Student: The target is a DcrB-related protein from Pasteurellaceae: MYLFNEGRLNIDTEQWQDKSIMLLANESGQSISISRDFIPWGMTFTEFAEREIASIGKQLTGYQELSRENLNVSNLECVLTEFKWRSPKAGIHQMTLLINYPSIVLMLTATCEGEMTEGQKSHLLAILTSFQTN

The starting minibinder, our first template, is: NPDDAGRLLVALPFRLPNEDDPIYLLIEIDLDEAEVTIYGVDRDLIAGIDLDPDAGRLIITFADGSVLTINYEVN

Backbone model:
Amino acid sequence: MYLFNEGRLNIDTEQWQDKSIMLLANESGQSISISRDFIPWGMTFTEFAEREIASIGKQLTGYQELSRENLNVSNLECVLTEFKWRSPKAGIHQMTLLINYPSIVLMLTATCEGEMTEGQKSHLLAILTSFQTN
Amino acid sequence: NPDDAGRLLVALPFRLPNEDDPIYLLIEIDLDEAEVTIYGVDRDLIAGIDLDPDAGRLIITFADGSVLTINYEVN
């Protein structure tokens, strides 16, 4: 059963994958994105997460890792990475929760322009870690 | 913030086919002006941009035929 905002499809979710990105934004300019990727054959989730975080750091201007944490959310192995970088327009502050979901890596990313206050960070982190499987 | 209500920002990695490393995209959507700005990618790599505000959808087509679809929702 595949569920989306407007309804559901009776489809085999082991054979069909959502290739889209969902972006949720609020009136304060904060966003949450939902995206997916695949772990290459022969690579562990931990190895994939380390490679992906290193790739982000290599590409982003002024990249600064603020924290990295291993945790479980909904009984799934996760890595949380928090970082800042500089876009051409502004400083960017992000938290990405990488989730070892069956058959994919699920990525939930909170994004703010500028720096997150401690209150914003706590609120957004609570949203990311509220993830539950169906 | 009313000034930010018509502006969306998404920043994420996108993996093109046969690439070990993803590209990290910053995408700014100005809903008031119906404008899309994409940073972090060579202009030659983008073949098309289709913003459908009624559907809440942005489709980016890359030169190799890859497609990035962003479904968005704003309060």
């Amino acid at each position: 059963m595949y569920l989306f905002n407007e309804g559901r499809l009776n489809i085999d979710t082991e054979q069909w994958q959502d290739k889209s990105i969902m972006l949720l934004a609020n009136e304060s300019g904060q966003s949450i994105s939902i995206s997916r990727d695949f772990i290459p054959w022969g690579m562990t989730f931990t190895e994939f997460a380390e490679r992906e975080i290193a790739s982000i750091g290599k590409q982003l201007t002024g990249y600064q890792e603020l924290s990295r944490e291993n945790l479980n959310v909904s009984n799934l192995e996760c890595v949380l990475t928090e970082f800042k970088w500089r876009s051409p327009k502004a400083g960017i502050h992000q938290m990405t929760l990488l989730i070892n979901y069956p058959s994919i890596v699920l990525m939930l990313t909170a994004t703010c322009e500028g720096e997150m206050t401690e209150g914003q960070k706590s609120h957004l982190l609570a949203i990311l870690t509220s993830f539950q499987t169906n | 913030n009313p000034d930010d209500a018509g502006r969306l920002l998404v920043a994420l990695p996108f993996r093109l086919p046969n690439e070990d490393d993803p590209i990290y995209l910053l995408i700014e959507i100005d809903l008031d002006e119906a404008e899309v700005t994409i940073y972090g990618v060579d202009r030659d790599l983008i073949a098309g941009i289709d913003l459908d505000p009624d559907a809440g959808r942005l489709i980016i087509t890359f030169a190799d035929g890859s497609v990035l679809t962003i479904n968005y929702e704003v309060n």

The structures and binding effects we discuss, however plausible, are computed rather than measured.

Does the A11S/D21A/L26F mutant retain, exceed or fall short of the template's binding?

Tutor: It is predicted to fall far short. The binder's L26 rests on target W85, and the larger F26 also reaches target L60, F83 and Q94. S11 still hydrogen-bonds to Q94, while binder D21 had little contact to lose. However, binder Y24 loses its hydrogen bond to Q94, so the added bulk may disturb a patch that already fits.

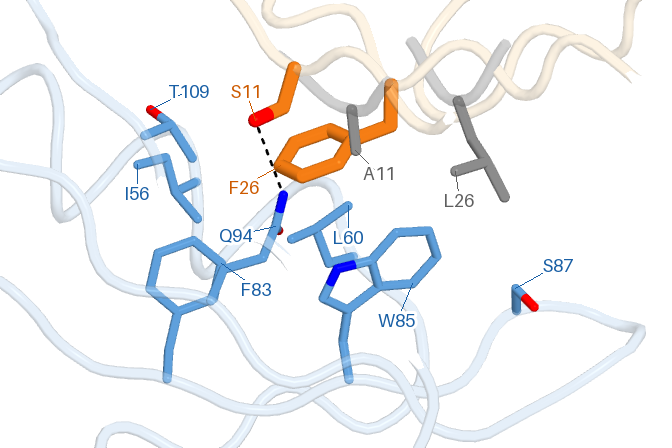
Binder mutations L26F and A11S near target F83, W85 and Q94, with old side chains gray, new ones orange and target residues blue. Throughout, dashed lines are the polar contacts of just the one model drawn; the discussion ignores those that don't recur across predictions.

Student: Consider Y24H/Y72F. Does it raise, lower or preserve binding?

Tutor: It lowers predicted binding sharply. The binder's Y24 lies against target I56, Q59, L60 and W85 and hydrogen-bonds to Q94. The smaller histidine keeps only I56 and Q59. F72 meets target L23 just as tyrosine did, so position 24 is the likelier cause.

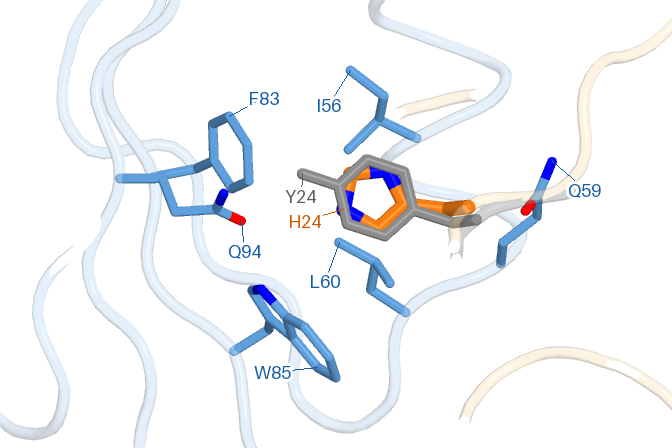
Y24H among target I56, Q59, L60, W85 and Q94.

Student: Does I23N/T69Y sacrifice binding strength?

Tutor: Yes, the prediction is weaker. Y69 keeps its backbone pairing with target I21 but loses threonine's contact with target S20, and binder L8 leaves target L23. Binder position 23 only grazes the target either way, though asparagine there might unsettle the binder's own strand.

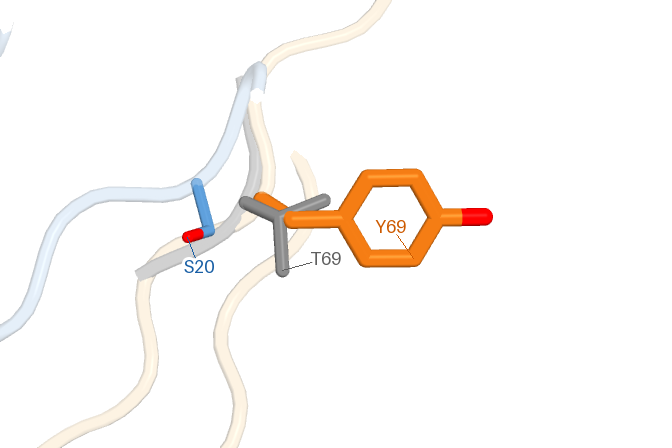
T69Y beside target S20.

Student: Is R15L/L26S/N71D an improvement or a regression?

Tutor: A large predicted regression, with no reliable complex to inspect. In the template, binder R15 forms salt bridges with target D37 and E52, L26 covers target W85, and N71 hydrogen-bonds to target S20. Losing a charge, shrinking a hydrophobic side chain and adding an acid could each matter.

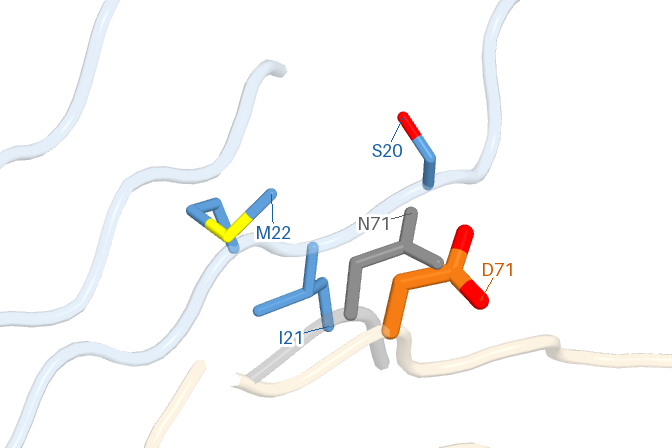
N71D near target S20, I21 and M22.

Student: Compared with the template, does Y24L/I70W have improved binding?

Tutor: No, predicted binding declines steeply, and the binder's placement is uncertain. Leucine lacks the ring and hydroxyl that Y24 offers target W85 and Q94, which fits the histidine result. But tryptophan also adds considerable bulk where I70 only brushed target I21 and L23, so either could be responsible.

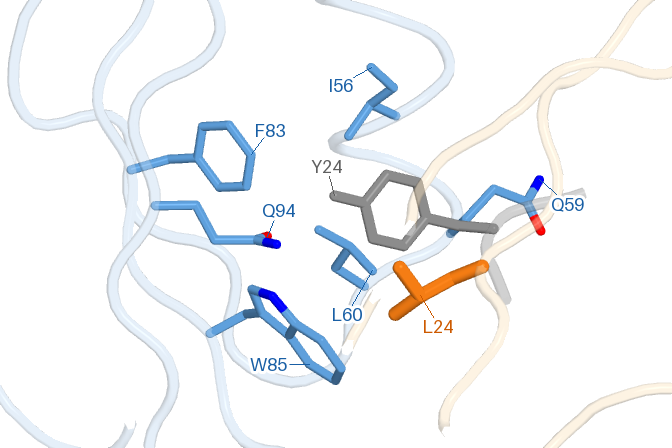
Y24L with target I56, L60, W85 and Q94.

Student: Would you estimate that A11G/G40Q/G56K/E73V improves, impairs or maintains binding?

Tutor: It likely improves it, by the prediction, and becomes the template. V73 keeps the backbone pairing with target L23 and A25 and adds a hydrophobic contact with target L24. Q40 reaches target W85 and the backbone of Q59, K56 makes a backbone hydrogen bond with target N5, and G11 keeps its bond to target Q94. No one mutation can claim the gain.

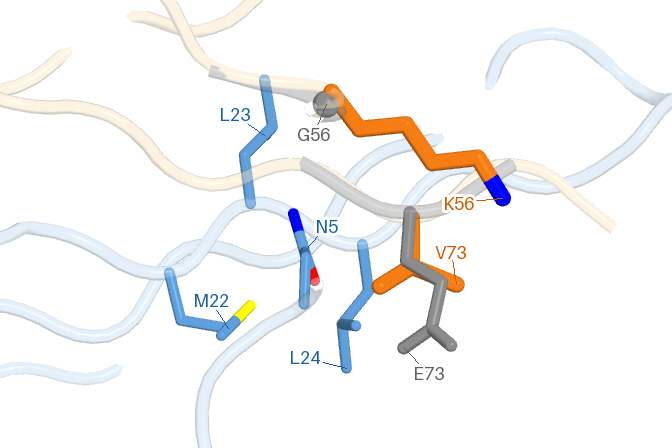
E73V and G56K near target N5, M22, L23 and L24.

Student: Does L9Y/P13E/L68I exceed, match or fall short of this new template?

Tutor: It falls far short in the prediction, which finds no dependable binding arrangement. The template's L9 lies against target E113, P13 is near M107, and L68 touches I21. A bulky ring at 9 or a charge beside the target's methionine may fit poorly, but that is inference.

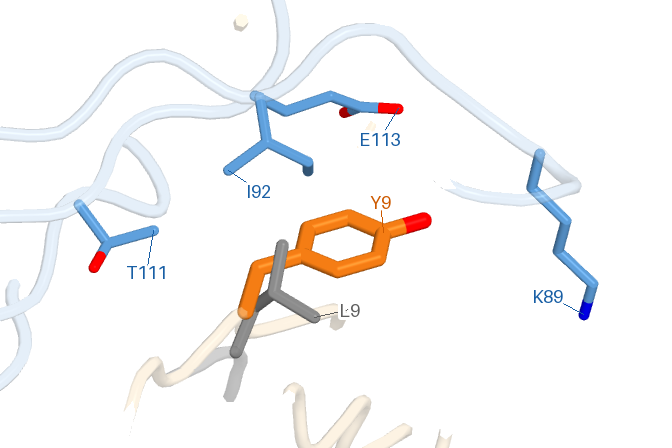
L9Y near target K89, I92, T111 and E113.

Student: Take L9M/Y39M/L68I. Does binding rise, fall or hold?

Tutor: It is expected to fall. M9 keeps its backbone bond to target S31 but loses E113, and M39 hardly reaches target P88, where tyrosine's ring rested. I68 still meets target I21. The flexible methionines may fill their sites less well.

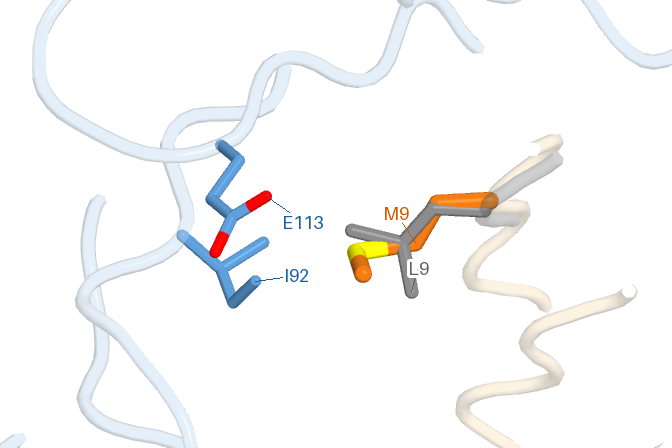
L9M beside target I92 and E113.

Student: Does G11Y/Y39F/Q40E cost binding strength?

Tutor: Yes, a great deal in the model. Y11 moves in against target L60, W85 and Q94, while binder Y24 loses W85 and its backbone bond to Q59, and binder L9 loses its bond to target S31. The new ring seems to compete with Y24 for space. E40 also trades target Q59 and W85 for P88, which F39 still touches.

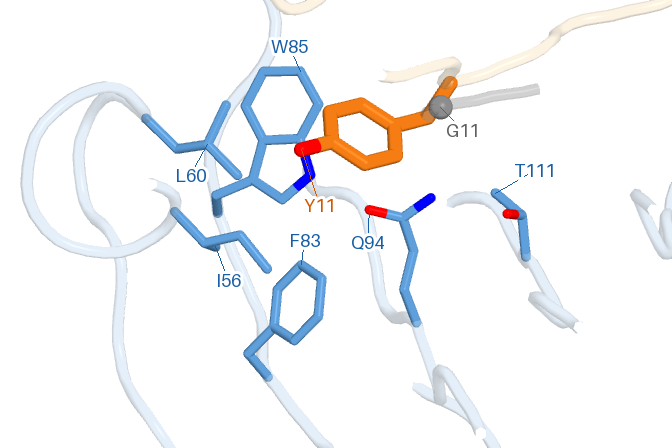
G11Y among target L60, F83, W85 and Q94.

Student: Is I70A/V73M a step forward or back?

Tutor: A predicted step forward, and both mutations join the template. M73 keeps valine's backbone pairing and its contact with target L24. A70, although smaller, touches target I21 as well as L23. Binder L8 gains target A25 and binder V10 gains S31 and S33, though binder Y24 loses W85. Perhaps less bulk lets the strands settle closer.

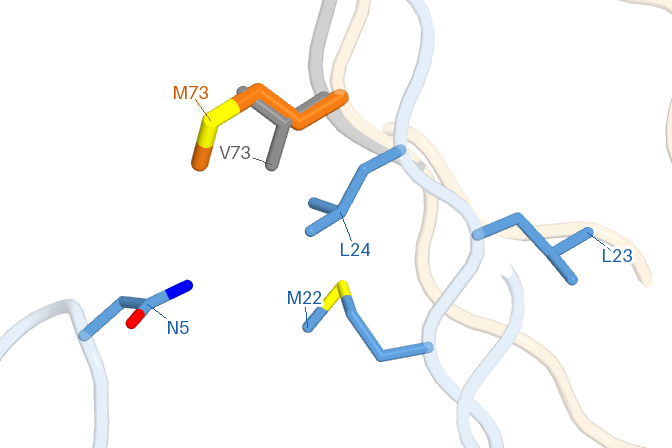
V73M near target N5, M22, L23 and L24.

Student: Can you tell me whether L12M/P13L/L26I/M73L improves on that?

Tutor: No, computed binding declines. I26 keeps target W85 but loses I92, which leucine reaches in this template, and binder L9 loses target E113. M12 and L73 retain their predecessors' partners. L13 adds target E52 and I56, so touching more residues does not guarantee a better design.

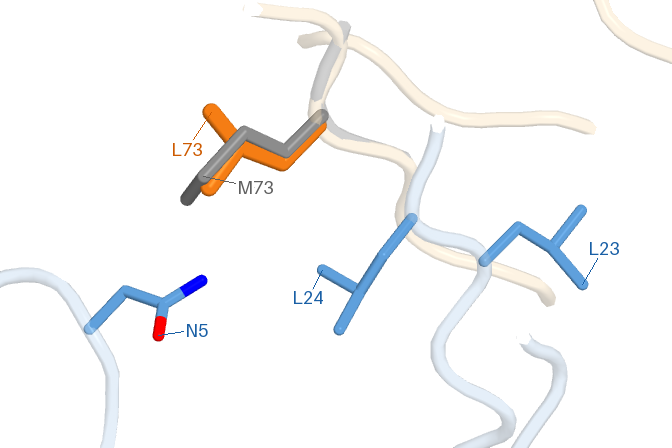
M73L beside target N5, L23 and L24.

Student: What is your estimate for L9F/L12N/P13L/L68F?

Tutor: It likely impairs binding severely, and the prediction cannot place the binder with confidence. Binder L12 and L68 both cover target I21; one turns polar and the other grows. Position 9 again receives a ring and 13 loses its proline, leaving several possible causes.

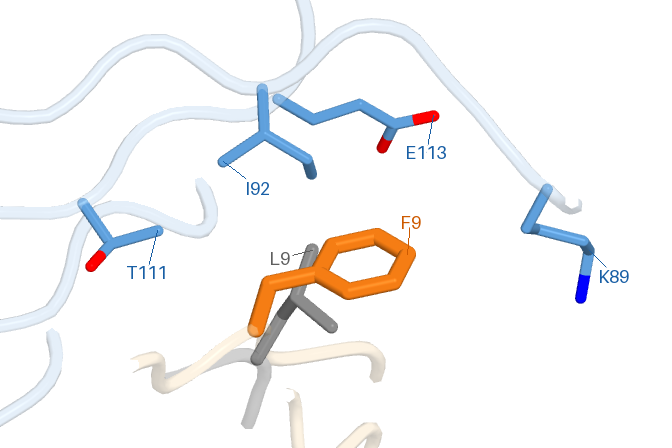
L9F near target K89, I92, T111 and E113.

Student: Does G11H/Q40M/A70Y/Y72V retain, exceed or trail the template's binding?

Tutor: It is predicted to trail badly, without a trustworthy complex. The template's G11 now makes backbone bonds to target S33 and T111, and A70 sits against target I21 and L23, so rings at either place may crowd the strands. The mutant also removes the Q40 amide and shrinks Y72, which touches target L23.

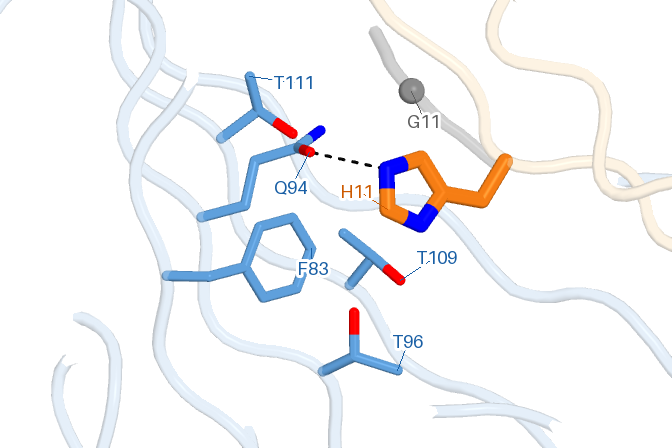
G11H near target F83, Q94, T109 and T111.

Student: Consider L12E/L26I/M73A. Which way does binding go?

Tutor: Far down, in the prediction. E12 gains hydrogen bonds to target S33 and S35 but puts a charge beside hydrophobic I21, and burying that charge may cost more than the bonds repay. I26 again loses target I92, and A73 no longer reaches target L24.

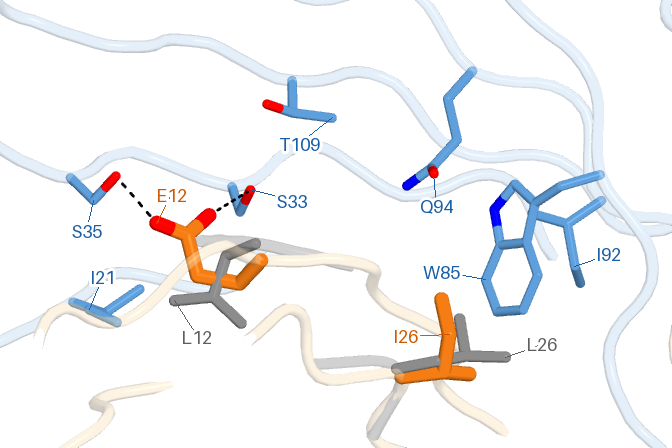
L12E and L26I with target I21, S33, S35, W85 and I92.

Student: Does P2R/A5R give up any strength?

Tutor: No, predicted strength is preserved, and the template stays as it is. The binder's P2 has no lasting contact, A5 only skims target E27, and neither arginine finds a steady partner. Charge added to this loop seems to contribute little.

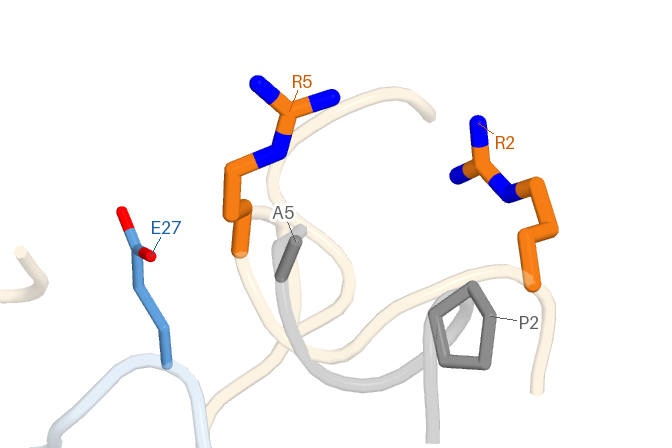
P2R and A5R near target E27, with the old binder laid onto the new pose.

Student: Is R7K/L8W/Y39I/Q40M an improvement or a regression?

Tutor: A modelled regression. K7 loses arginine's salt bridge with target E113, and M40 loses target L60 and the hydrogen bond to Q59 while gaining P88. W8 adds target S31 and I39 still meets P88, but these apparently do not compensate.

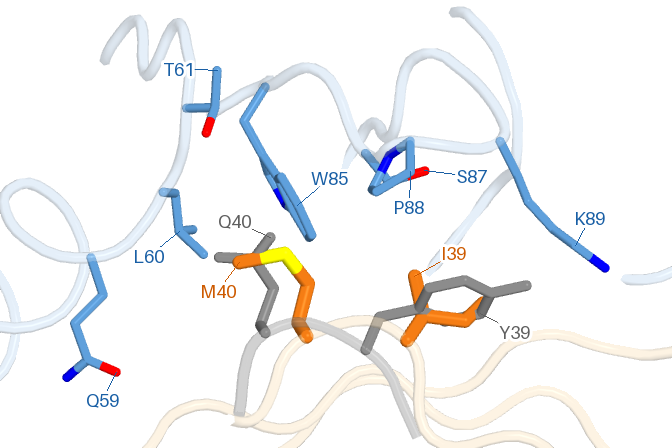
Q40M and Y39I near target Q59, L60, W85 and P88.

Student: Does N71T/Y72F/M73V bind better than the template?

Tutor: No, predicted binding is on a par, so these are not carried forward. T71 and V73 keep the backbone pairing with target I21, L23 and A25, and their side chains still meet M22 and L24. F72 keeps target L23. This stretch seems to accept side chains that suit a strand, and the hydroxyl at 72 looks dispensable.

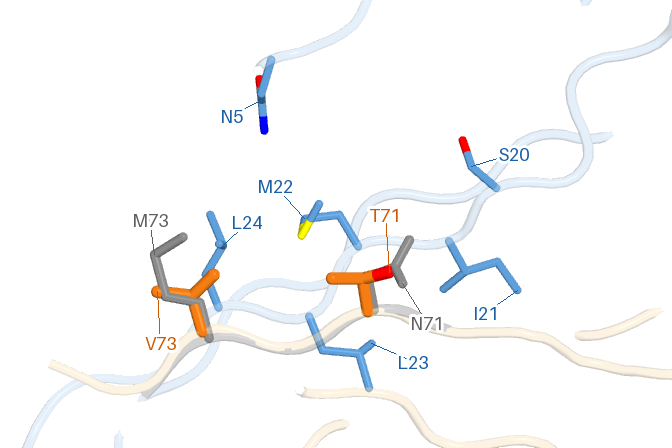
N71T and M73V along target S20 to L24.

Student: Would V10A/L12F/Q40I improve, impair or maintain binding?

Tutor: It is predicted to improve it, and becomes the template. Where L12 touched only target I21, F12 spreads across I21, L23 and S33. A10 withdraws from that same surface, possibly making room for the ring. I40 gives up glutamine's contacts, so those seem nonessential, while binder Y24 regains target W85.

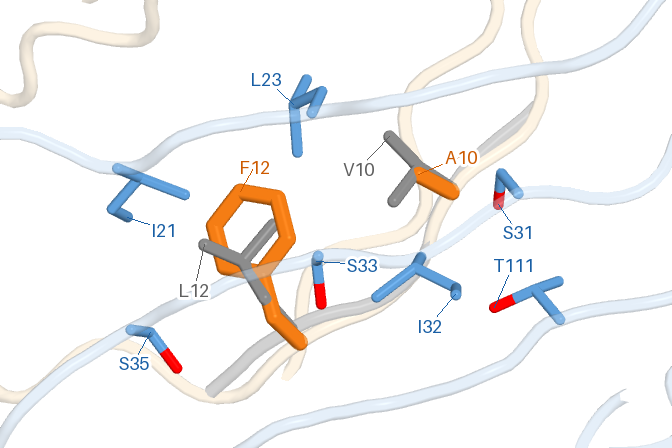
L12F and V10A against target I21, L23, S31 and S33.

Student: Which design is best overall?

Tutor: That last mutant, which carries V10A/A11G/L12F/G40I/G56K/I70A/E73M and is predicted to bind far better than the start: NPDDAGRLLAGFPFRLPNEDDPIYLLIEIDLDEAEVTIYIVDRDLIAGIDLDPDAKRLIITFADGSVLTANYMVN

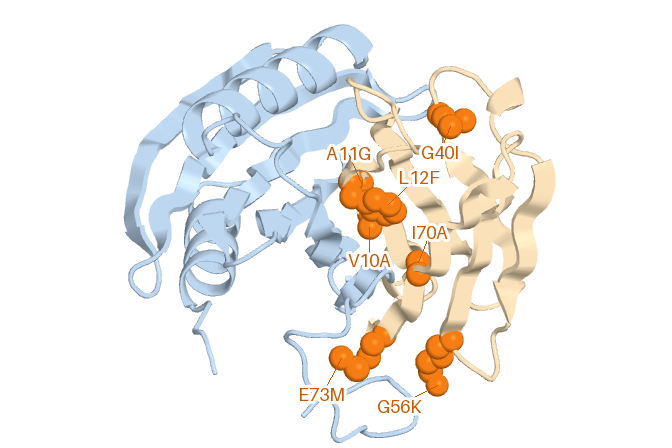
The final complex, target pale blue and binder pale orange, with side chains that differ from the start as orange spheres.

Student: What does this target want from a binder?

Tutor: The predictions favor a binder strand, residues 69 to 75, that pairs its backbone with target I21 to E27, with methionine or valine at 73 against target L24. They favor hydrophobic cover for target I21 and L23 from binder L8, F12, L68 and Y72, alongside small residues at 10, 11 and 70.

Around target W85, they favor tyrosine at 24, whose hydroxyl can reach Q94, and leucine at 26. The best design also keeps L9 and R7 against target E113, P13 at M107, Y39 at P88, and R15 paired with D37 and E52.

They disfavor rings at binder positions 9, 11 and 70, polar or charged residues at 12, and replacing Y24 or L26. Every mutant changes several residues, so these preferences are inferred from combinations.